# Fitting a minibinder to a greasy patch with a charged rim

This site on an adenine methyltransferase from a Candidatus Pacearchaeota archaeon poses a mixed chemical problem. Leucines, valines and phenylalanines lie beside aspartates and arginines, so a binder has to cover a hydrophobic surface without stranding the neighboring charges away from water.

Target sequence: MKKERPEHGYWIIPPEIYNYLNKEFDFKFDPCPNPRPKEFNGLEVDWKKSNWVNPPFWAGITAWVRKALAEQEKGNSSVLILPLDNWVRLLLDAKAEVRVVGSHEWLHTKDGSRRKAPRPSFLFILRSSPKDIVETNGGK

Starting binder: QSRKARAARRILLDAIAMRRALYASLRGEPPPPPTDDDDDTADDVDEDHPAVVAFDAYIDRQVKALQ

Predicted complex (target, then binder):
């Protein structure tokens, strides 16, 4: 049984959702742009301080998760939008914050059409630091 | 580590294991052992399958109820 893969390089989260998140996170880099520029590979470059990660879902999500974790160690934060599967275990072990996106659409960048996402998406937030500097709020 | 964050994490970890078992069942295989997170075999199942869609919707509701 083979998964349908129509124009998979053209689907993005709708601008209203992206813009809402961007007000909070002030994204500086998208290592997985759709459509992907020729010869661009976001796994092979340094990311920026705040990253929006919408990786291709058909293969290789774990590589993007591992890259985001490596970037976090360098002080770079990321918000990943992912379906729920085994790759999420790495994020949960790293104590990523989780938010539900819920039912949403995908937007086709070529023709502007929208498709209801067949499964809900989750946001995984990897903060760079220094949330831990507010230790005094921890109740001592 | 809030109480809600720990509950959501537990729900999602359990969901991953249940999702792997569901996918194995749809492939006609026995449920996998609860090990080995380098296994990336989920690609042979139709993610639009009604059972998968229903399961994902259920997990979404469980996590949303904590937020």
């Amino acid at each position: 049984m083979k998964k349908e893969r129509p124009e998979h390089g053209y689907w993005i989260i709708p601008p209203e959702i992206y813009n809402y998140l961007n007000k909070e996170f002030d994204f500086k880099f998208d290592p997985c742009p759709n459509p992907r520029p020729k010869e661009f590979n976001g796994l092979e470059v340094d990311w920026k301080k705040s990253n929006w990660v919408n990786p291709p879902f058909w293969a290789g999500i774990t590589a993007w998760v591992r890259k985001a974790l490596a970037e976090q160690e360098k002080g770079n934060s990321s918000v990943l939008i992912l379906p729920l599967d085994n790759w999420v275990r790495l994020l949960l072990d790293a104590k990523a914050e989780v938010r539900v996106v819920g039912s949403h659409e995908w937007l086709h960048t070529k023709d502007g059409s929208r498709r209801k996402a067949p499964r809900p998406s989750f946001l995984f937030i990897l903060r760079s630091s220094p949330k831990d500097i507010v230790e005094t709020n921890g109740g001592k | 580590q809030s109480r809600k964050a720990r509950a959501a994490r537990r729900i999602l970890l359990d969901a991953i294991a249940m999702r792997r078992a569901l996918y194995a069942s749809l492939r006609g295989e026995p449920p996998p052992p609860p090990t080995d997170d380098d296994d990336d075999t989920a690609d042979d199942v139709d993610e639009d399958h009604p059972a998968v869609v229903a399961f994902d919707a259920y997990i979404d509701r469980q996590v949303k109820a904590l937020q």

The binder has 67 residues, with two helices joined by a long, acidic loop. Each variant is compared with the best design so far, called the parent sequence. All structures and outcomes here are computed predictions, and none comes from an experiment.

## Helix 1 and the hydrophobic patch

Basically, R9K/V53T pushes predicted binding downward. The binder's Arg9 rests against target Leu92 and forms a salt bridge with Asp93, while binder Val53, on helix 2, only grazes target Pro118. Lysine keeps the charge but has less reach. The variant cannot be placed reliably, however, so neither mutation can be singled out.

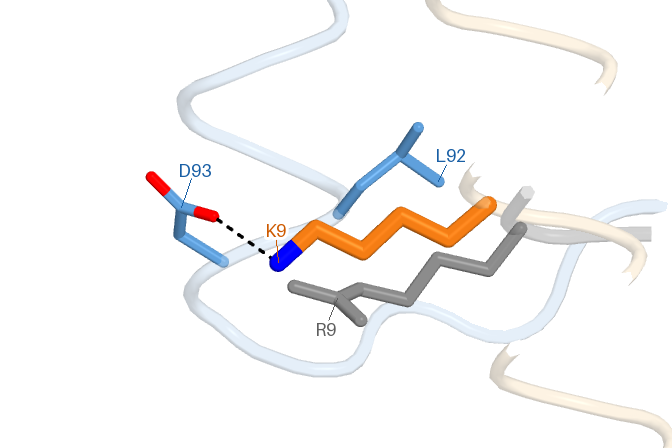
R9K beside target Leu92 and Asp93, with the old side chain gray, the new one orange and target residues blue. Throughout, dashed lines are the polar contacts of just the one model drawn; only those that persist from model to model count as bonds in the text.

The predicted affinity of the L13R variant, set against the parent sequence, comes out ahead. Binder Leu13 lies against target Arg89 and Leu92. Arginine keeps the Leu92 contact and adds a salt bridge to target Asp93, suggesting that a hydrocarbon stem with a charged tip suits this border. L13R is carried forward.

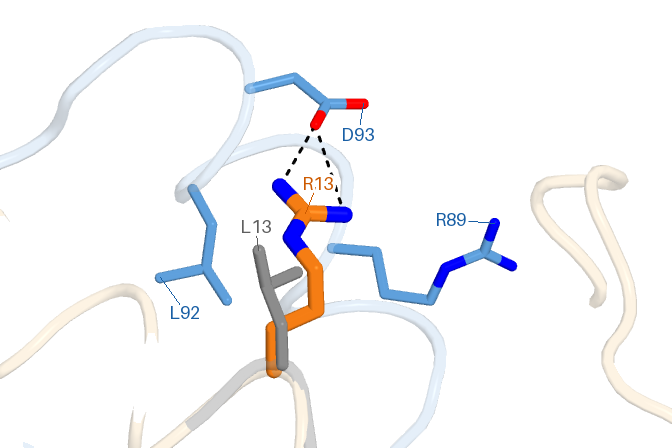
L13R with target Arg89, Leu92 and Asp93.

Let's talk about L12S/D39Q. It is predicted to hurt binding badly. Binder Leu12 nestles among target Leu84, Leu92, Val98, Phe122 and Phe124, whereas Asp39 in the binder's loop hardly reaches the target. No dependable pose emerges, but putting a small, polar serine in that hydrophobic cluster is the likelier problem.

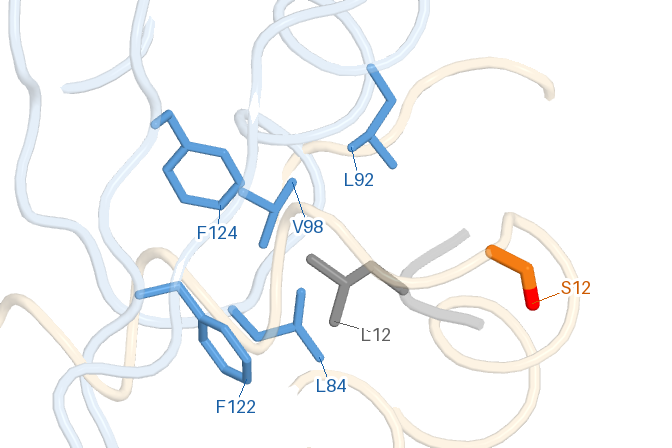
L12S, overlaid on the parent's pose, among target Leu84, Leu92, Val98, Phe122 and Phe124.

Modelled with the target, the L12Y/T35W variant is seemingly a much weaker binder. Tyrosine may crowd the space that binder Leu12 fills, and tryptophan adds bulk where the binder's loop backbone hydrogen-bonds to target Arg89. With the variant's placement uncertain, either could be responsible.

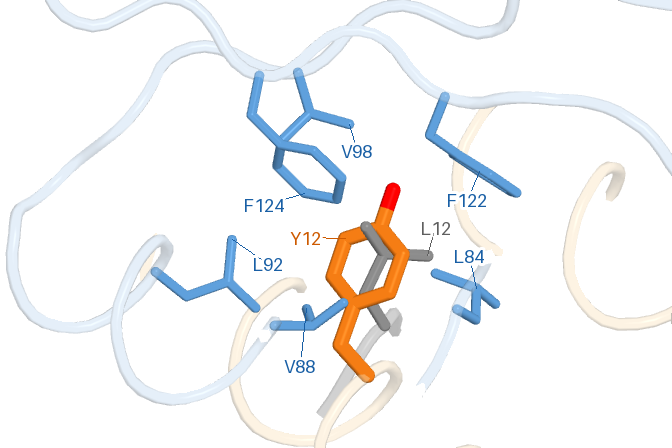
L12Y among target Leu84, Val88, Leu92, Val98, Phe122 and Phe124.

Carrying R9K/D39E, the binder is expected to bind far worse than the parent sequence. Binder Arg9 now leans on target Leu92 and Lys95, while binder Asp39 remains peripheral. Both mutations preserve charge, yet the complex has no trustworthy pose. This second setback involving lysine hints that position 9 needs more than a positive charge.

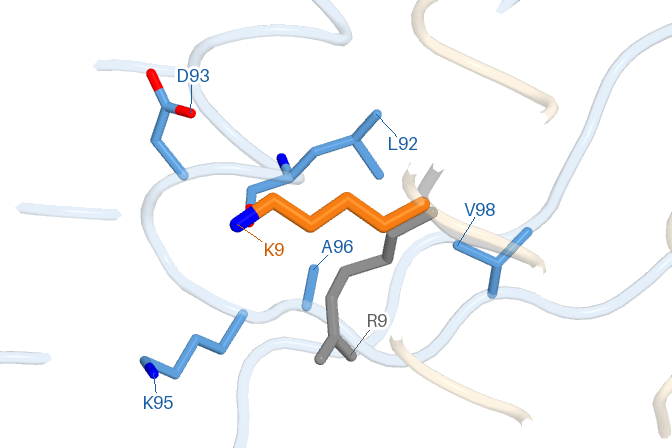
R9K near target Leu92, Asp93, Lys95, Ala96 and Val98.

## The two helices and the loop between them

A note on I16L/D56Y: it improves predicted affinity. On binder helix 1, Leu16 keeps isoleucine's target partners, Leu84, Asp85, Val88 and Arg89. On helix 2, Tyr56 retains aspartate's contact with target Pro120 and also reaches Leu84, plausibly covering more hydrophobic surface. Binder Arg9 gains hydrogen bonds to the backbone of target Lys95 and Ala96, although some contacts elsewhere disappear. The credit cannot be divided, and both mutations stay.

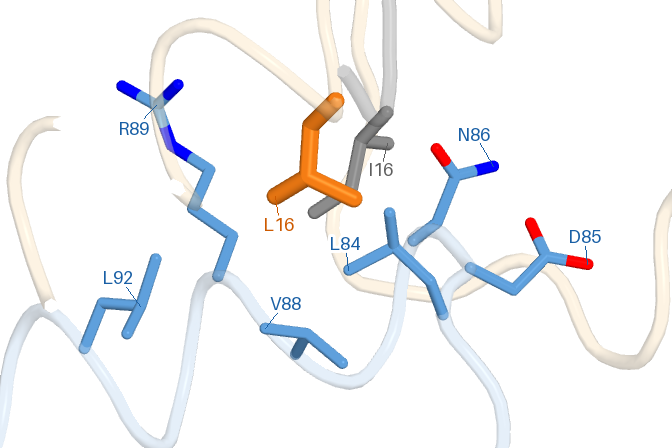
I16L beside target Leu84, Asp85, Val88 and Arg89.

Basically, Y23Q/D39I sends computed binding downward. Position 23 on binder helix 1 has no lasting target contact with either side chain. Binder Ile39 gains packing against target Thr62, Arg89 and Leu90, but binder Arg19 stops packing against target Leu84. New loop contacts evidently do not guarantee a better design.

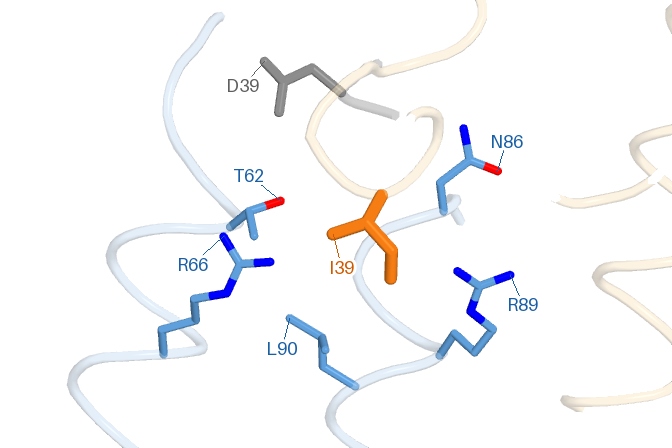
D39I near target Thr62, Arg89 and Leu90, with the old binder overlaid on the new pose.

Set against the parent sequence, the predicted affinity of Y23Q/D43G comes out far behind. Binder position 23 again stays off the target, while glycine removes the loop's salt bridge from Asp43 to target Arg5. Binder Arg19 also loses both its packing and its hydrogen bond with target Leu84, so the damage may be partly indirect.

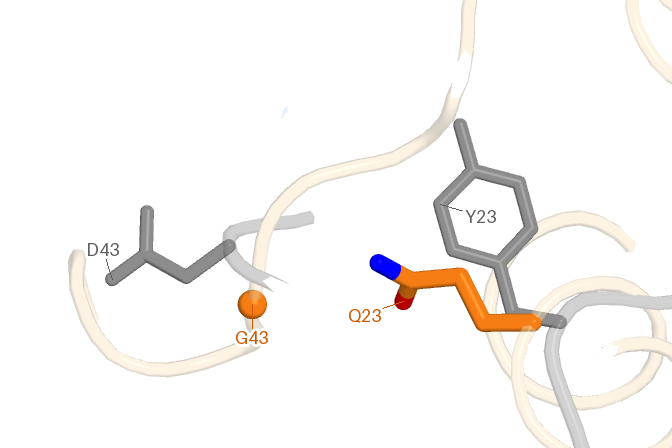
Y23Q/D43G, with the old binder overlaid on the new pose and no target residue close enough to draw.

Let's take D39I alone. It hurts modelled binding. Aspartate and isoleucine both merely brush the target here, and binder Lys64 loses its contact with target Val100. The local contacts explain little, but this parent sequence fares worse with D39I even without Y23Q.

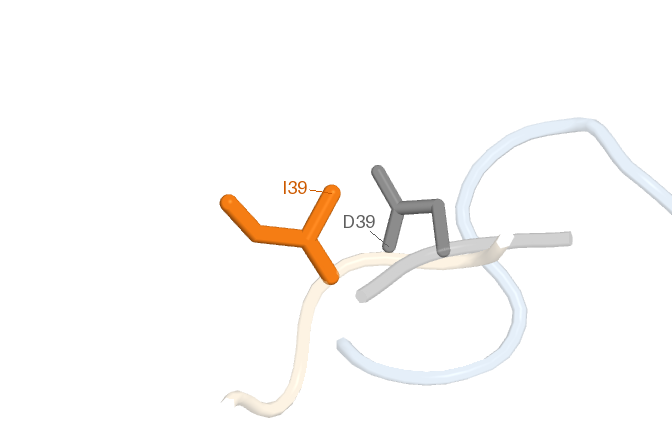
D39I, with the old binder overlaid on the new pose and no target residue within drawing range.

In the modelled complex, L12A/R19H appears to be a much weaker binder. Alanine cuts away most of binder Leu12's hydrophobic side chain. Histidine replaces binder Arg19, which hydrogen-bonds to the backbone of target Leu84 and pairs with Asp85. Either loss could explain why the variant finds no convincing position.

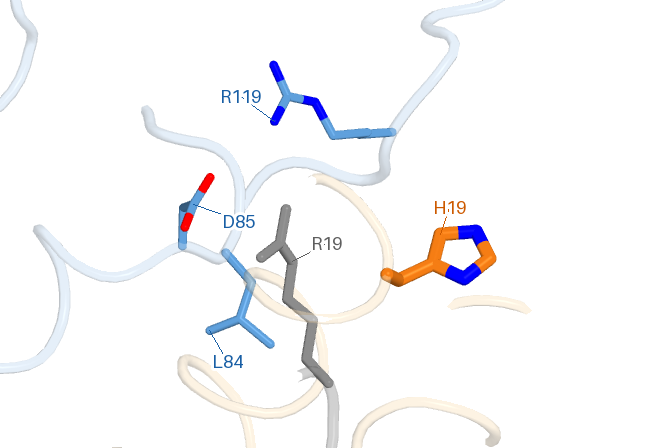
R19H, overlaid on the parent's pose, near target Leu84, Asp85 and Arg119.

Carrying L12I/D37Y/E47R, the binder is predicted to bind far worse than the parent sequence. The pose shifts, and binder Ile12 picks up target Val88 but loses Leu84 and Leu92. In the binder's loop, Tyr37 trades a salt bridge with target Arg66 for other contacts, while Arg47 puts a positive charge beside target Arg119, formerly glutamate's partner. Altered packing and repulsion may both contribute.

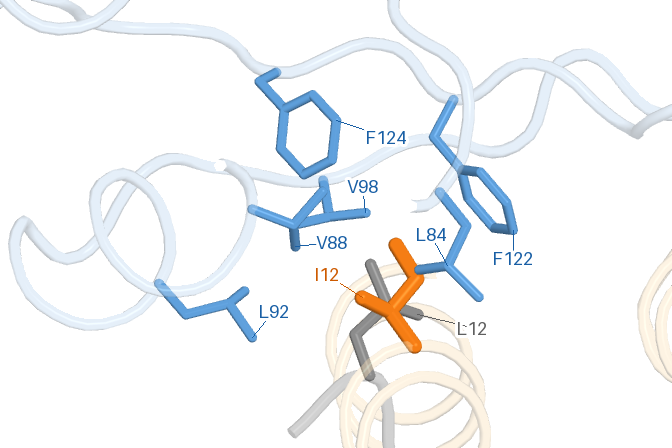
L12I among target Leu84, Val88, Leu92, Val98, Phe122 and Phe124.

As for Y56W, it sharply weakens predicted affinity. Tryptophan keeps tyrosine's contacts with target Leu84 and Pro120 and adds Arg119. However, binder Arg19 loses its hydrogen bond and packing with target Leu84, suggesting that the larger ring disturbs an interaction made by the other helix.

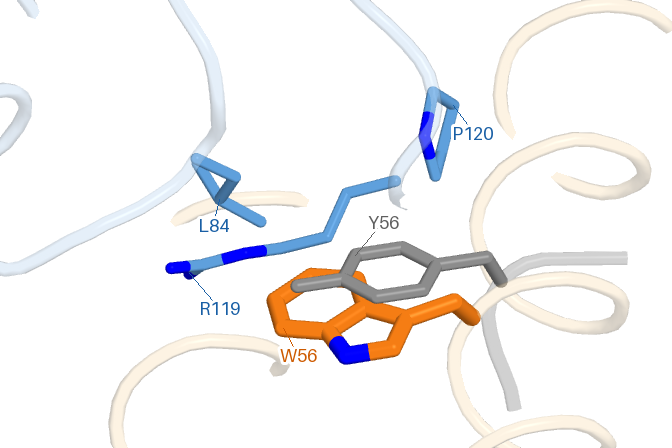
Y56W with target Leu84, Arg119 and Pro120.

Basically, A15F/R19N drives predicted binding steeply downward. Binder Ala15 only skims target Leu84 and may have little room to grow, while asparagine is probably too short to replace Arg19 and cannot form its salt bridge. The pose is too uncertain to confirm either idea.

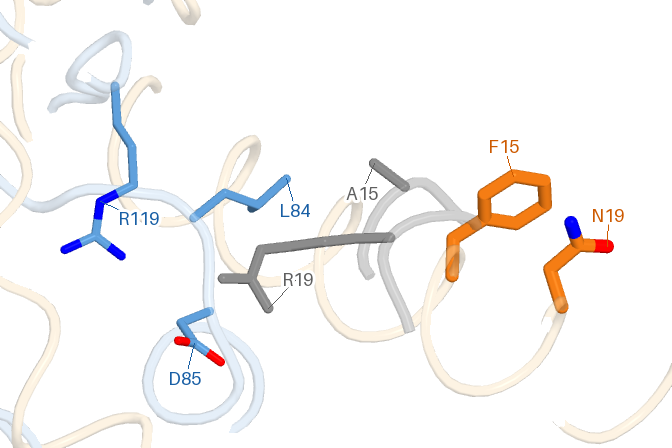
A15F/R19N, overlaid on the parent's pose, near target Leu84, Asp85 and Arg119.

## Around the edges of the patch

The computed affinity of T35S/D43G/K64R comes out ahead of the parent sequence. Binder Ser35 grazes target Asn86 as threonine does, and Gly43 gives up the salt bridge to target Arg5. On binder helix 2, Arg64 keeps lysine's contact with target Val100, now joined there by binder Asp60. These modest changes do not clearly explain the gain, though the Asp43 salt bridge looks dispensable. All three mutations are kept.

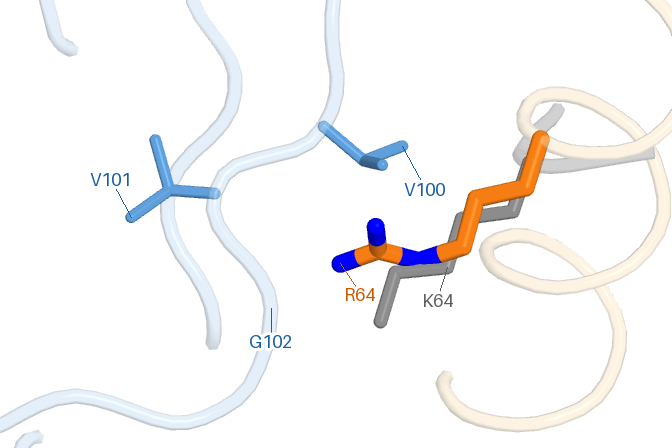
K64R beside target Val100, Val101 and Gly102.

Let's talk about Q1L/R9Y. It greatly hurts predicted binding. The binder's first residue makes only glancing contact either way. Binder Tyr9 still meets target Leu92 but loses arginine's packing and backbone hydrogen bond with Lys95, and the salt bridge from binder Arg13 to target Asp93 disappears. Position 9 is the likelier cause.

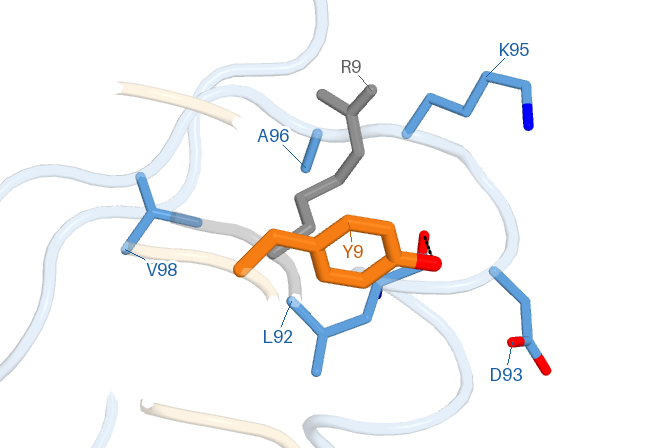
R9Y near target Leu92, Asp93, Lys95, Ala96 and Val98.

Modelled with the target, D39I/A42S is seemingly a stronger binder. In the binder's loop, position 39 stays at the fringe of target Asp85 and Trp87, while Ser42 makes a hydrogen bond to target Arg119 that alanine lacks. That bond is a plausible explanation, but D39I, unfavorable earlier, may also behave differently in this altered loop. Both mutations join the parent sequence.

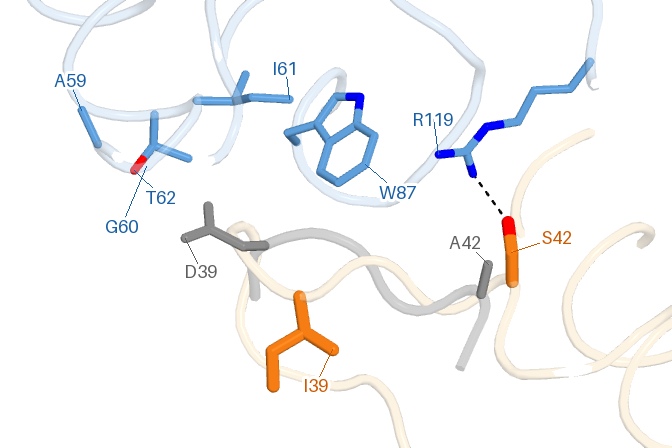
D39I/A42S with target Gly60, Thr62, Trp87 and Arg119.

Carrying R9V/R13V, the binder is expected to bind far worse than the parent sequence. Valines cannot reproduce the arginines' hydrogen bonds to the target backbone or the salt bridge to Asp93. The pose shifts, with binder Val9 moving onto target Leu84 and Phe122 while binder Leu12 leaves target Leu92, Val98 and Phe122. The arginines may help hold helix 1 in register.

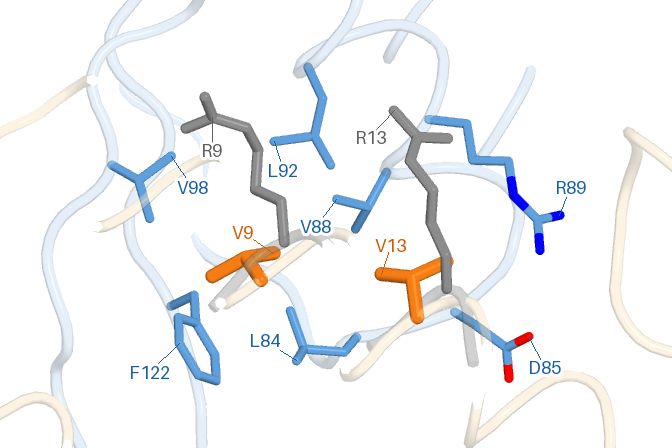
R9V/R13V near target Leu84, Val88, Arg89, Leu92 and Phe122, with the old binder overlaid on the new pose.

A note on A15F/L16N/D37I: it greatly weakens computed affinity. Binder Phe15 still hardly touches target Leu84, and polar Asn16 gains a hydrogen bond to target Asn86 but loses leucine's packing against Val88 and Arg89. Binder Ile37 rests on target Arg89 and Leu90, forfeiting aspartate's salt bridge to Arg89 and its backbone hydrogen bond with Trp87. The cost could be shared.

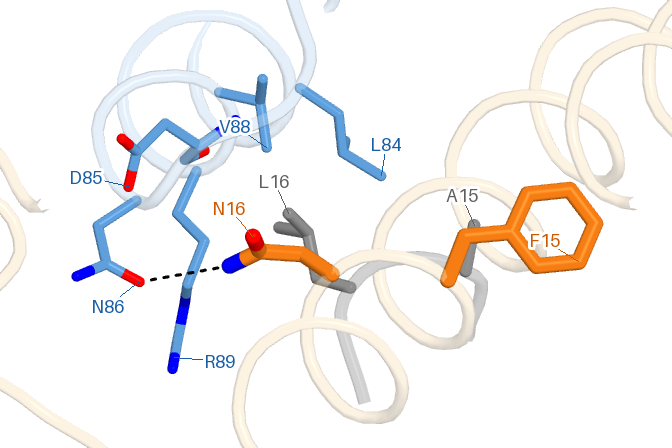
A15F/L16N with target Leu84, Asp85, Asn86, Val88 and Arg89.

Basically, R9Y alone pushes predicted binding far downward. Tyrosine keeps contact with target Leu92 but loses the hydrogen bonds to the backbone of Lys95 and Ala96, and binder Leu12 comes away from target Leu84 and Phe122. The setback needs no help from Q1L, which suggests that a rigid ring cannot stand in for arginine's flexible stem and multiple hydrogen-bond donors.

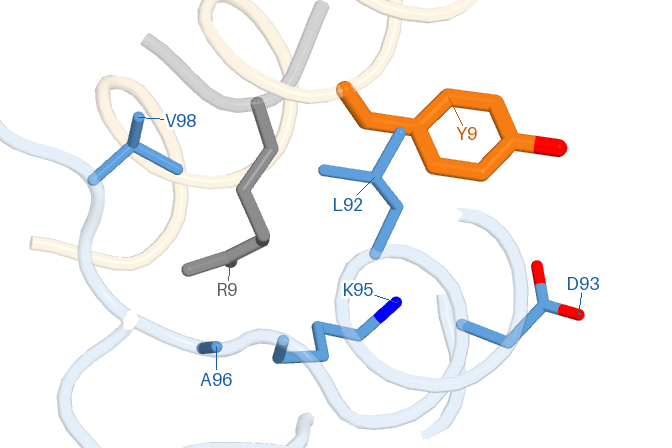
R9Y alongside target Leu92, Asp93, Lys95, Ala96 and Val98.

## What this target wants

The best design carries L13R/I16L/T35S/D39I/A42S/D43G/D56Y/K64R. It is predicted to bind far better than the starting sequence, and its interface is modelled with confidence.

Final binder: QSRKARAARRILRDALAMRRALYASLRGEPPPPPSDDDIDTSGDVDEDHPAVVAFYAYIDRQVRALQ

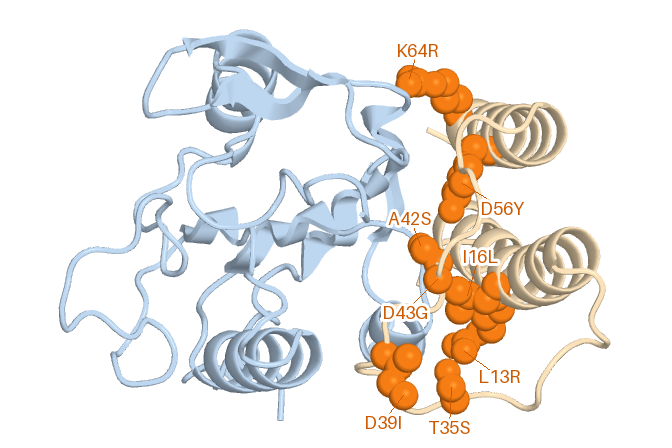
The final complex, with the target pale blue, the binder pale orange and side chains that differ from the start as orange spheres.

The predictions favor a hydrophobic center on helix 1, flanked by arginines. Binder Leu12 fills the cluster around target Phe122, with binder Leu16 packing alongside. Binder Arg9 bonds to the backbone of target Lys95 and Ala96, binder Arg13 pairs with target Asp93, and binder Arg19 engages target Leu84 and Asp85.

On binder helix 2, they favor tyrosine over tryptophan at position 56, with positions 60, 63 and 64 covering target Val100. The favored loop offers Asp37 to target Arg89 and Ser42 to target Arg119, although neither position is tested alone.

The changes to avoid, by these predictions, are replacing the three helix 1 arginines, resizing or reshaping Leu12, making position 16 polar and putting a positive charge at position 47. Much of that evidence comes from combined mutations, and the clearest single warnings are R9Y and Y56W.